# Designing a nanobody against a Roseofilum nucleotidyltransferase

The target, a nucleotidyltransferase from Roseofilum: MSSILAHRETIKTYGVRSFGVFGSFQRGEADDESDVDVFVVFEPEQKTFRNFMDLCFFLEDLFGRRINLVTPESLSPHFGNQILQEVEYVCLT

The starting nanobody, numbered sequentially along its chain: EVQLVESGGGLVQAGESLRLSCAASGSSISRYNAGWYRQPPGKQREGVAAIYRSGNIFYAESVKGRFAISKANAKNTVYLQMNSLRPEDTAVYYCKVGRLTREYWGQGTQVTVSS

None of these binders has been made or tested; all structures and binding effects are predictions.

## Gly35Ser

The binder's Gly35, in CDR1, only grazes the target's Met53 and Phe57. Is there room for a serine?

The variant scores far below the starting design, and the model cannot place it confidently on the target. Glycine has no side chain, so it probably leaves space that these two target residues need.

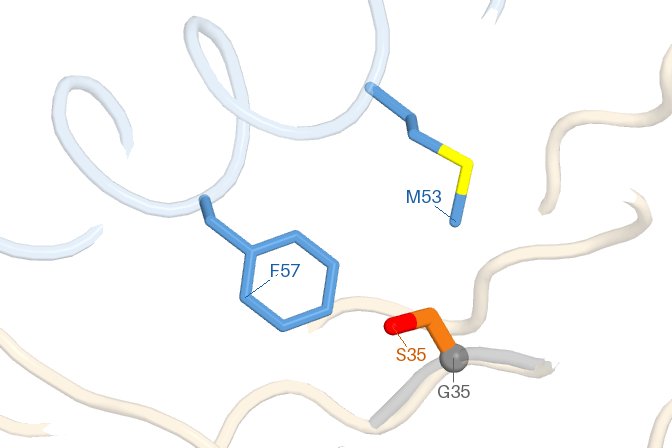
Gly35Ser overlaid on the earlier pose, with the old residue gray, the new one orange and the target's Met53 and Phe57 blue. The close-ups each come from a single predicted structure, whose polar contacts are dashed; a bond that most other predictions lack is treated as absent in the text.

## Asn56Arg and Phe58Met

In the binder's CDR2, Asn56 hydrogen-bonds to the target's Glu60, Arg66 and Ile67 backbone, while Phe58 rests on the target's Phe49 and Phe52. What happens with arginine and methionine in their places?

The pair brings a predicted gain and becomes the best design so far. Arg56 lies against Arg66 and keeps the bond to Ile67. Met58 retains both aromatic neighbors and adds the target's Cys56, perhaps because a flexible chain fits this patch more closely. Neither change can be credited alone.

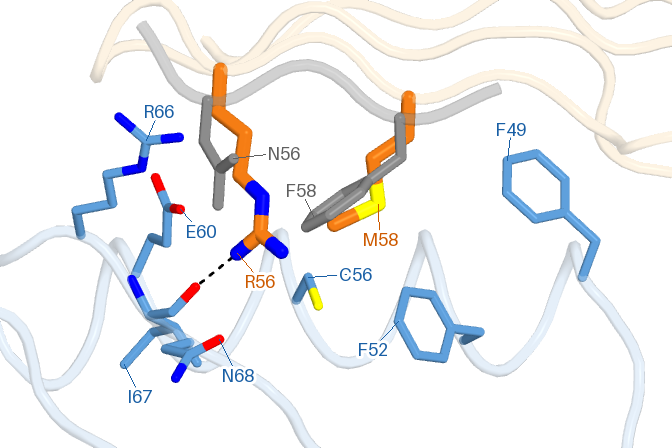
Asn56Arg and Phe58Met among the target's Phe49, Phe52, Cys56, Glu60, Arg66 and Ile67.

## Ala50Trp and Tyr59Val

Also in CDR2, Ala50 sits against the target's Met53 and Phe57, and Tyr59 brushes its Phe49. How does the binder fare with tryptophan and valine here?

The calculation strongly disfavors the pair and finds no reliable binding position. Crowding by tryptophan in an alanine-sized space is plausible, though the two effects are not separated.

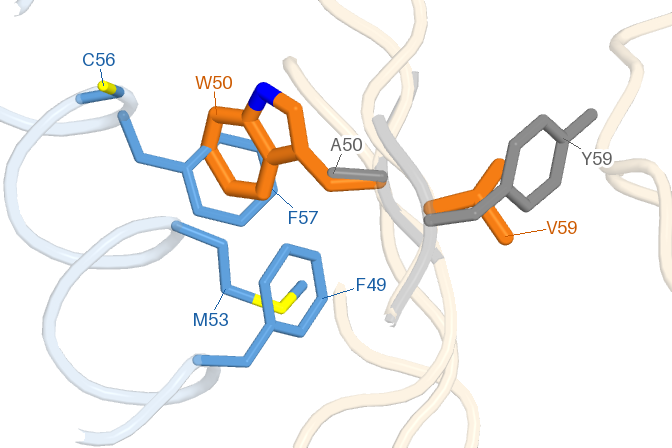
Ala50Trp and Tyr59Val overlaid on the earlier pose, near the target's Phe49, Met53 and Phe57.

## Arg99Tyr

Arg99, in the binder's CDR3, hardly reaches the target's Asp61. Should a positive charge near an acid give way to tyrosine?

This change is predicted to be helpful and joins the best design so far. Tyr99 lies against Asp61, so a ring that makes contact seems more useful than a charge that forms no salt bridge.

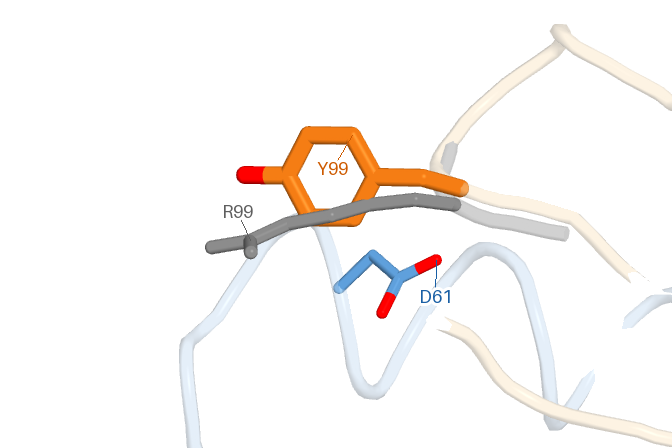
Arg99Tyr beside the target's Asp61.

## Arg53Asn

The binder's Arg53, in CDR2, forms a salt bridge with the target's Asp61. What does neutral asparagine do there?

The variant scores about level with the best design so far and is not kept. Asn53 scarcely meets Asp61. The bridge appears dispensable, possibly because other binder residues also engage that acid.

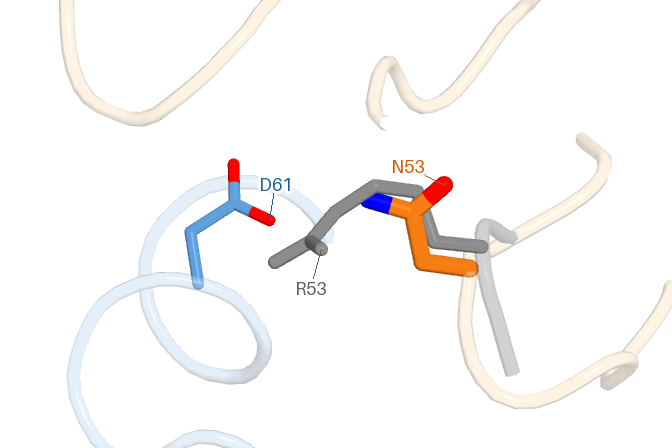
Arg53Asn beside the target's Asp61.

## Lys96Trp

In CDR3, Lys96 makes a salt bridge with the target's Asp54 and leans on its Phe57. Would tryptophan suit this aromatic neighbor?

By the model, the variant is far less likely to bind, and its placement is uncertain. Tryptophan removes Asp54's charged partner and adds rigid bulk, either of which could be responsible.

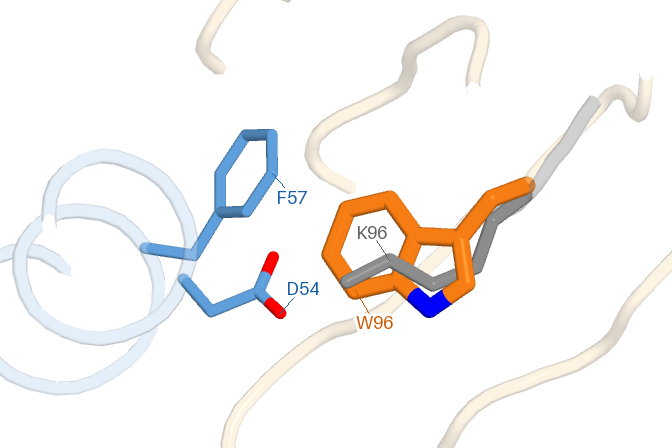
Lys96Trp overlaid on the earlier pose, with the target's Asp54 and Phe57.

## Arg56Val

In the best design so far, Arg56 forms a salt bridge with the target's Glu60 and bonds to its Ile67 backbone, but sits near the like charge of its Arg66. Is valine a good trade?

The result is a predicted loss. Val56 still touches Arg66 but makes neither polar link, and those links probably outweigh the repulsion.

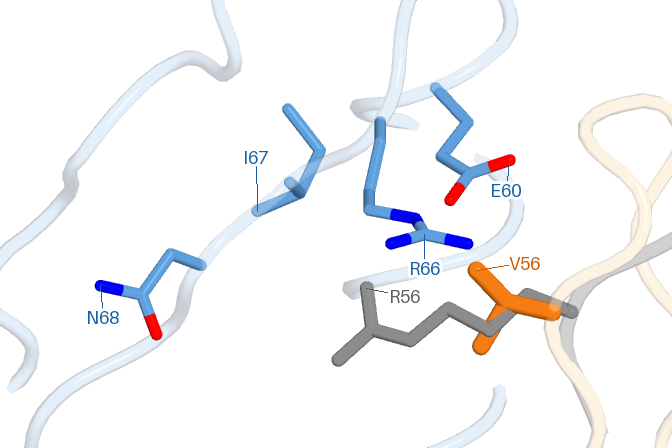
Arg56Val near the target's Glu60, Arg66 and Ile67.

## Tyr52Arg

The binder's Tyr52, in CDR2, covers the target's Cys56, Phe57 and Glu60 and hydrogen-bonds to its Met53 backbone. How does arginine compare?

It scores far below the best design so far. Arg52 gains a salt bridge with Glu60 and a bond to the Ile67 backbone, but loses Cys56 and the Met53 bond. New polar links apparently cannot replace a ring on this largely nonpolar patch.

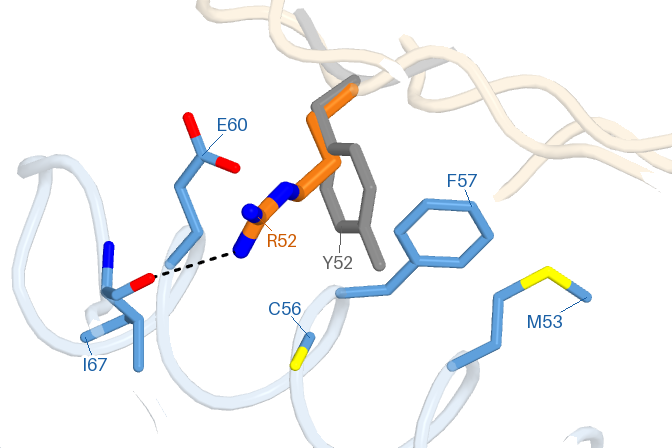
Tyr52Arg among the target's Met53, Cys56, Phe57, Glu60 and Ile67.

## Ile51Glu and Ser54Gly

In CDR2, Ile51 skims the target's Phe57, and Ser54 hydrogen-bonds to its Glu60. What follows from putting glutamate at the first and glycine at the second?

Together they are predicted to be harmless, but bring no gain and are left behind. Glu51 remains marginal and Gly54 has no lasting target contact, suggesting that the serine's bond matters little.

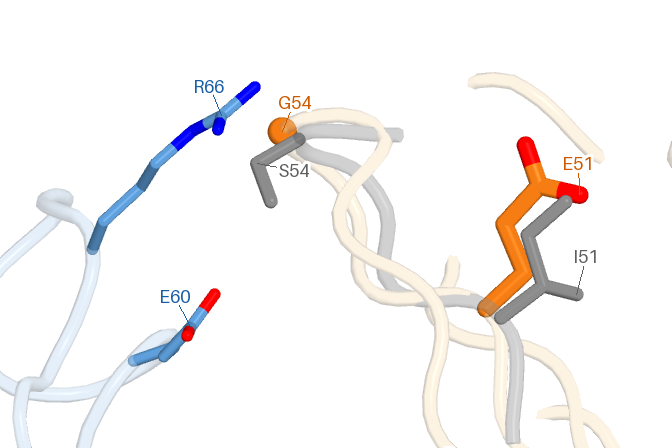
Ile51Glu and Ser54Gly, with the target's Glu60 and Arg66.

## Ala34Val

The binder's Ala34, in CDR1, makes only glancing contact with the target's Phe57. Does a larger valine matter?

The calculation is essentially indifferent, so alanine stays. Val34 is just as peripheral, probably because this side chain points away from the target.

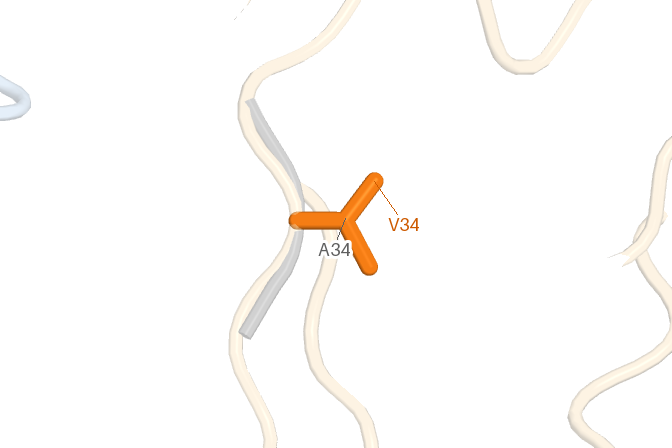
Ala34Val, with no target residue near enough to be drawn.

## Tyr52Phe

The binder's Tyr52 sets its ring on the target's Cys56, Phe57 and Glu60, with a hydrogen bond to the Met53 backbone. What happens without its hydroxyl?

The calculation favors phenylalanine, and this variant becomes the best design so far. The ring keeps all three neighbors, although the Met53 bond disappears, as does the binder's Ser54 bond to Glu60. The contacts do not explain the gain; perhaps burying the hydroxyl cost more than its bond repaid.

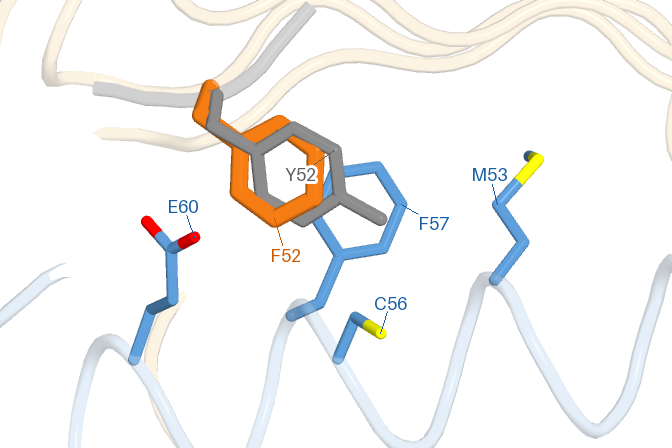
Tyr52Phe among the target's Met53, Cys56, Phe57 and Glu60.

## Gly98Tyr

Gly98, in the binder's CDR3, is just within reach of the target's Asp61. Can a tyrosine make use of this spot?

The predicted loss is large. Tyr98 hydrogen-bonds to the target's Tyr14 and meets its Phe57 and Phe58, but the binder's Leu100 loses contact with the target's Phe58 and Leu62. The new ring may displace a more valuable leucine, or the loop may need glycine's flexibility.

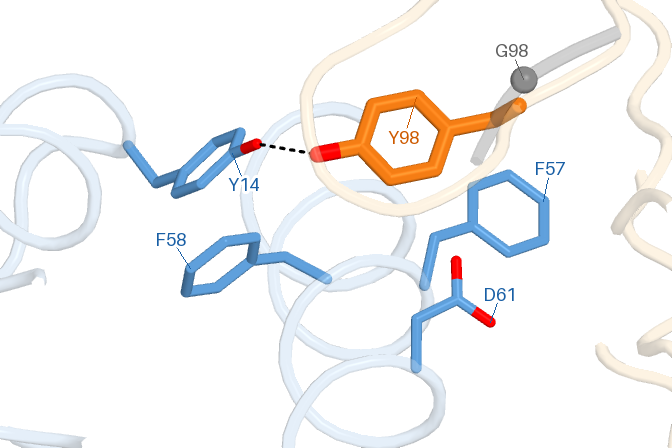
Gly98Tyr near the target's Tyr14, Phe57, Phe58 and Asp61.

## Asn33Tyr

In CDR1, Asn33 rests on the target's Phe57 and hydrogen-bonds to its Asp61. How does an aromatic ring do instead?

The predicted effect is neutral, and asparagine remains. Tyr33 keeps the Phe57 contact without the Asp61 bond, so that bond seems optional.

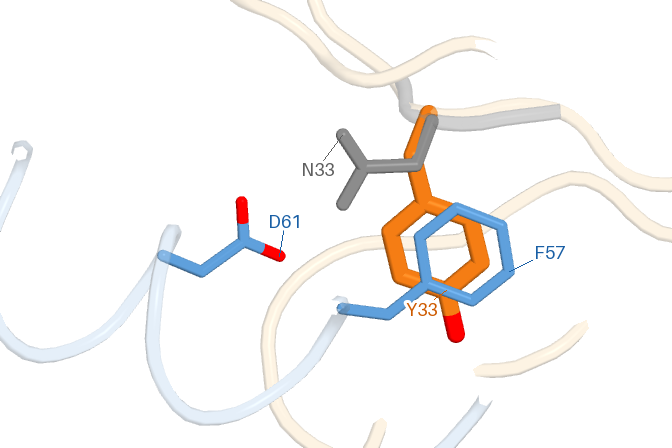
Asn33Tyr beside the target's Phe57 and Asp61.

## Asn33Arg

Arginine at the same position would bring a positive charge to the target's Asp61, which Asn33 hydrogen-bonds. Does that make a difference?

The variant is about as likely to bind, by the model, and is not adopted. Arg33 lies on Phe57 and forms a salt bridge with Asp61, but the binder's Arg53 loses its own. One bridge seems simply to replace another.

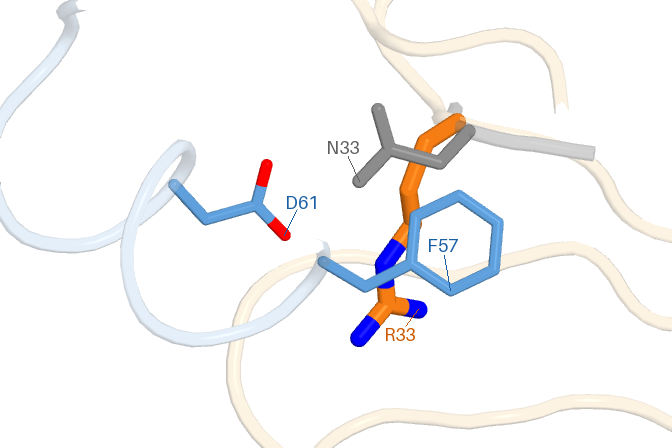
Asn33Arg beside the target's Phe57 and Asp61.

## Asn33Gly

Glycine removes the side chain with which Asn33 meets the target's Phe57 and Asp61. Can the binder do without it?

This change is predicted to be harmful. Gly33 hardly touches Phe57, and the binder's Arg53 and Arg56 both lose their salt bridges. Asparagine, tyrosine and arginine all lie against Phe57, so that contact is probably what this position supplies.

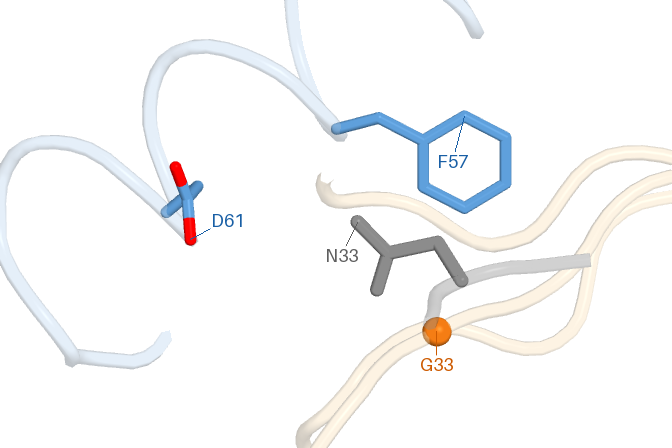
Asn33Gly beside the target's Phe57 and Asp61.

## Tyr59Ser

The binder's Tyr59 has only a light contact with the target's Phe49. What if it shrinks to serine?

The variant scores much like the best design so far, which stands. Ser59 also just brushes Phe49. The ring appears unnecessary, which points toward Ala50Trp as the trouble in the earlier pair, although valine here was never tried alone.

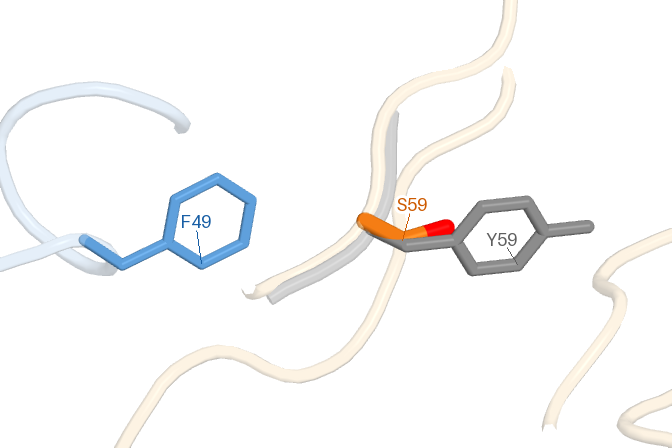
Tyr59Ser near the target's Phe49.

## Phe52Leu

The binder's Phe52 lies across the target's Cys56, Phe57 and Glu60. Will leucine, also hydrophobic, serve?

Leucine is disfavored by the calculation. It touches the same three residues, so the contacts alone do not account for the drop. A broad, flat ring may cover this surface better than a branched chain.

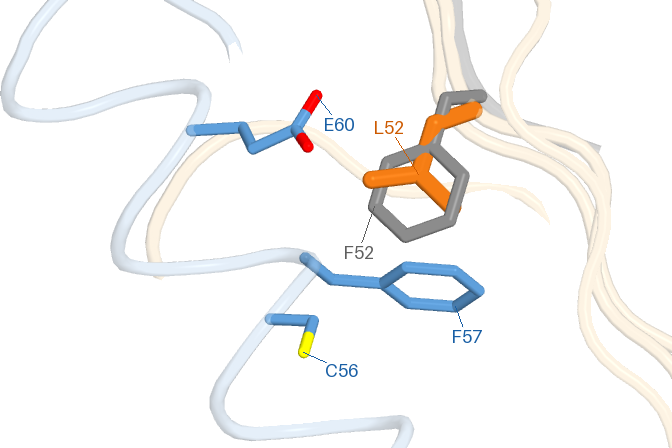
Phe52Leu against the target's Cys56, Phe57 and Glu60.

## Ala50Val and Leu100His

The binder's Ala50 sits against the target's Met53 and Phe57. In CDR3, Leu100 contacts the target's Phe58, Asp61 and Leu62, with a backbone hydrogen bond to Asp61. How do valine and histidine fare?

The pair scores far below the best design so far, with no dependable binding position. Valine may crowd a tight space, polar histidine may suit the leucine's greasy patch poorly, or both.

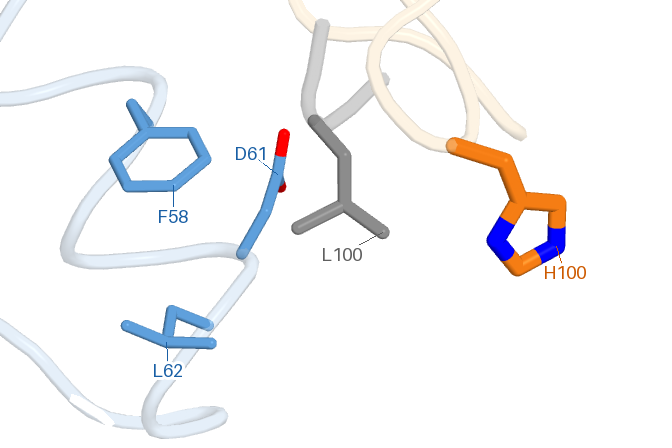
Leu100His overlaid on the earlier pose, with the target's Phe58, Asp61 and Leu62.

## What this target wants from a binder

The best design overall carries Tyr52Phe, Asn56Arg, Phe58Met and Arg99Tyr. It scores far above the starting nanobody, and its interface is modelled with confidence.

Its sequence: EVQLVESGGGLVQAGESLRLSCAASGSSISRYNAGWYRQPPGKQREGVAAIFRSGRIMYAESVKGRFAISKANAKNTVYLQMNSLRPEDTAVYYCKVGYLTREYWGQGTQVTVSS

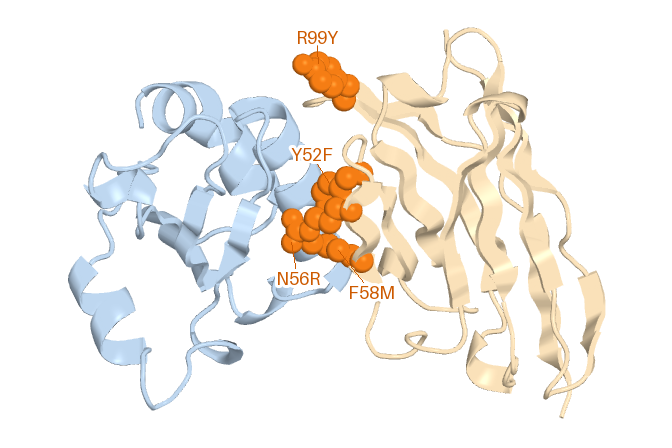
The final complex, with the target pale blue, the binder pale orange and the changed side chains as orange spheres.

The predictions favor close coverage of the target's helical face around Met53, Cys56 and Phe57. On the binder, that means an aromatic ring at 52, preferably phenylalanine, and a side chain at 33 that reaches the target's Phe57. Met58 and Leu100 cover the flanking nonpolar patches, though neither was changed alone.

Among the polar contacts, the calculations favor Lys96 facing the target's Asp54 and Arg56 reaching its Glu60 and Ile67 backbone. The target's Asp61 seems to need no extra positive charge: Tyr99 is preferred to arginine, and the binder's Arg53 is replaceable.

The predictions argue against enlarging the binder's Gly35 or Gly98, and probably Ala50, and against trading the ring at 52 for a charge. Where a small residue lies close to this target, the space it leaves may be part of the fit.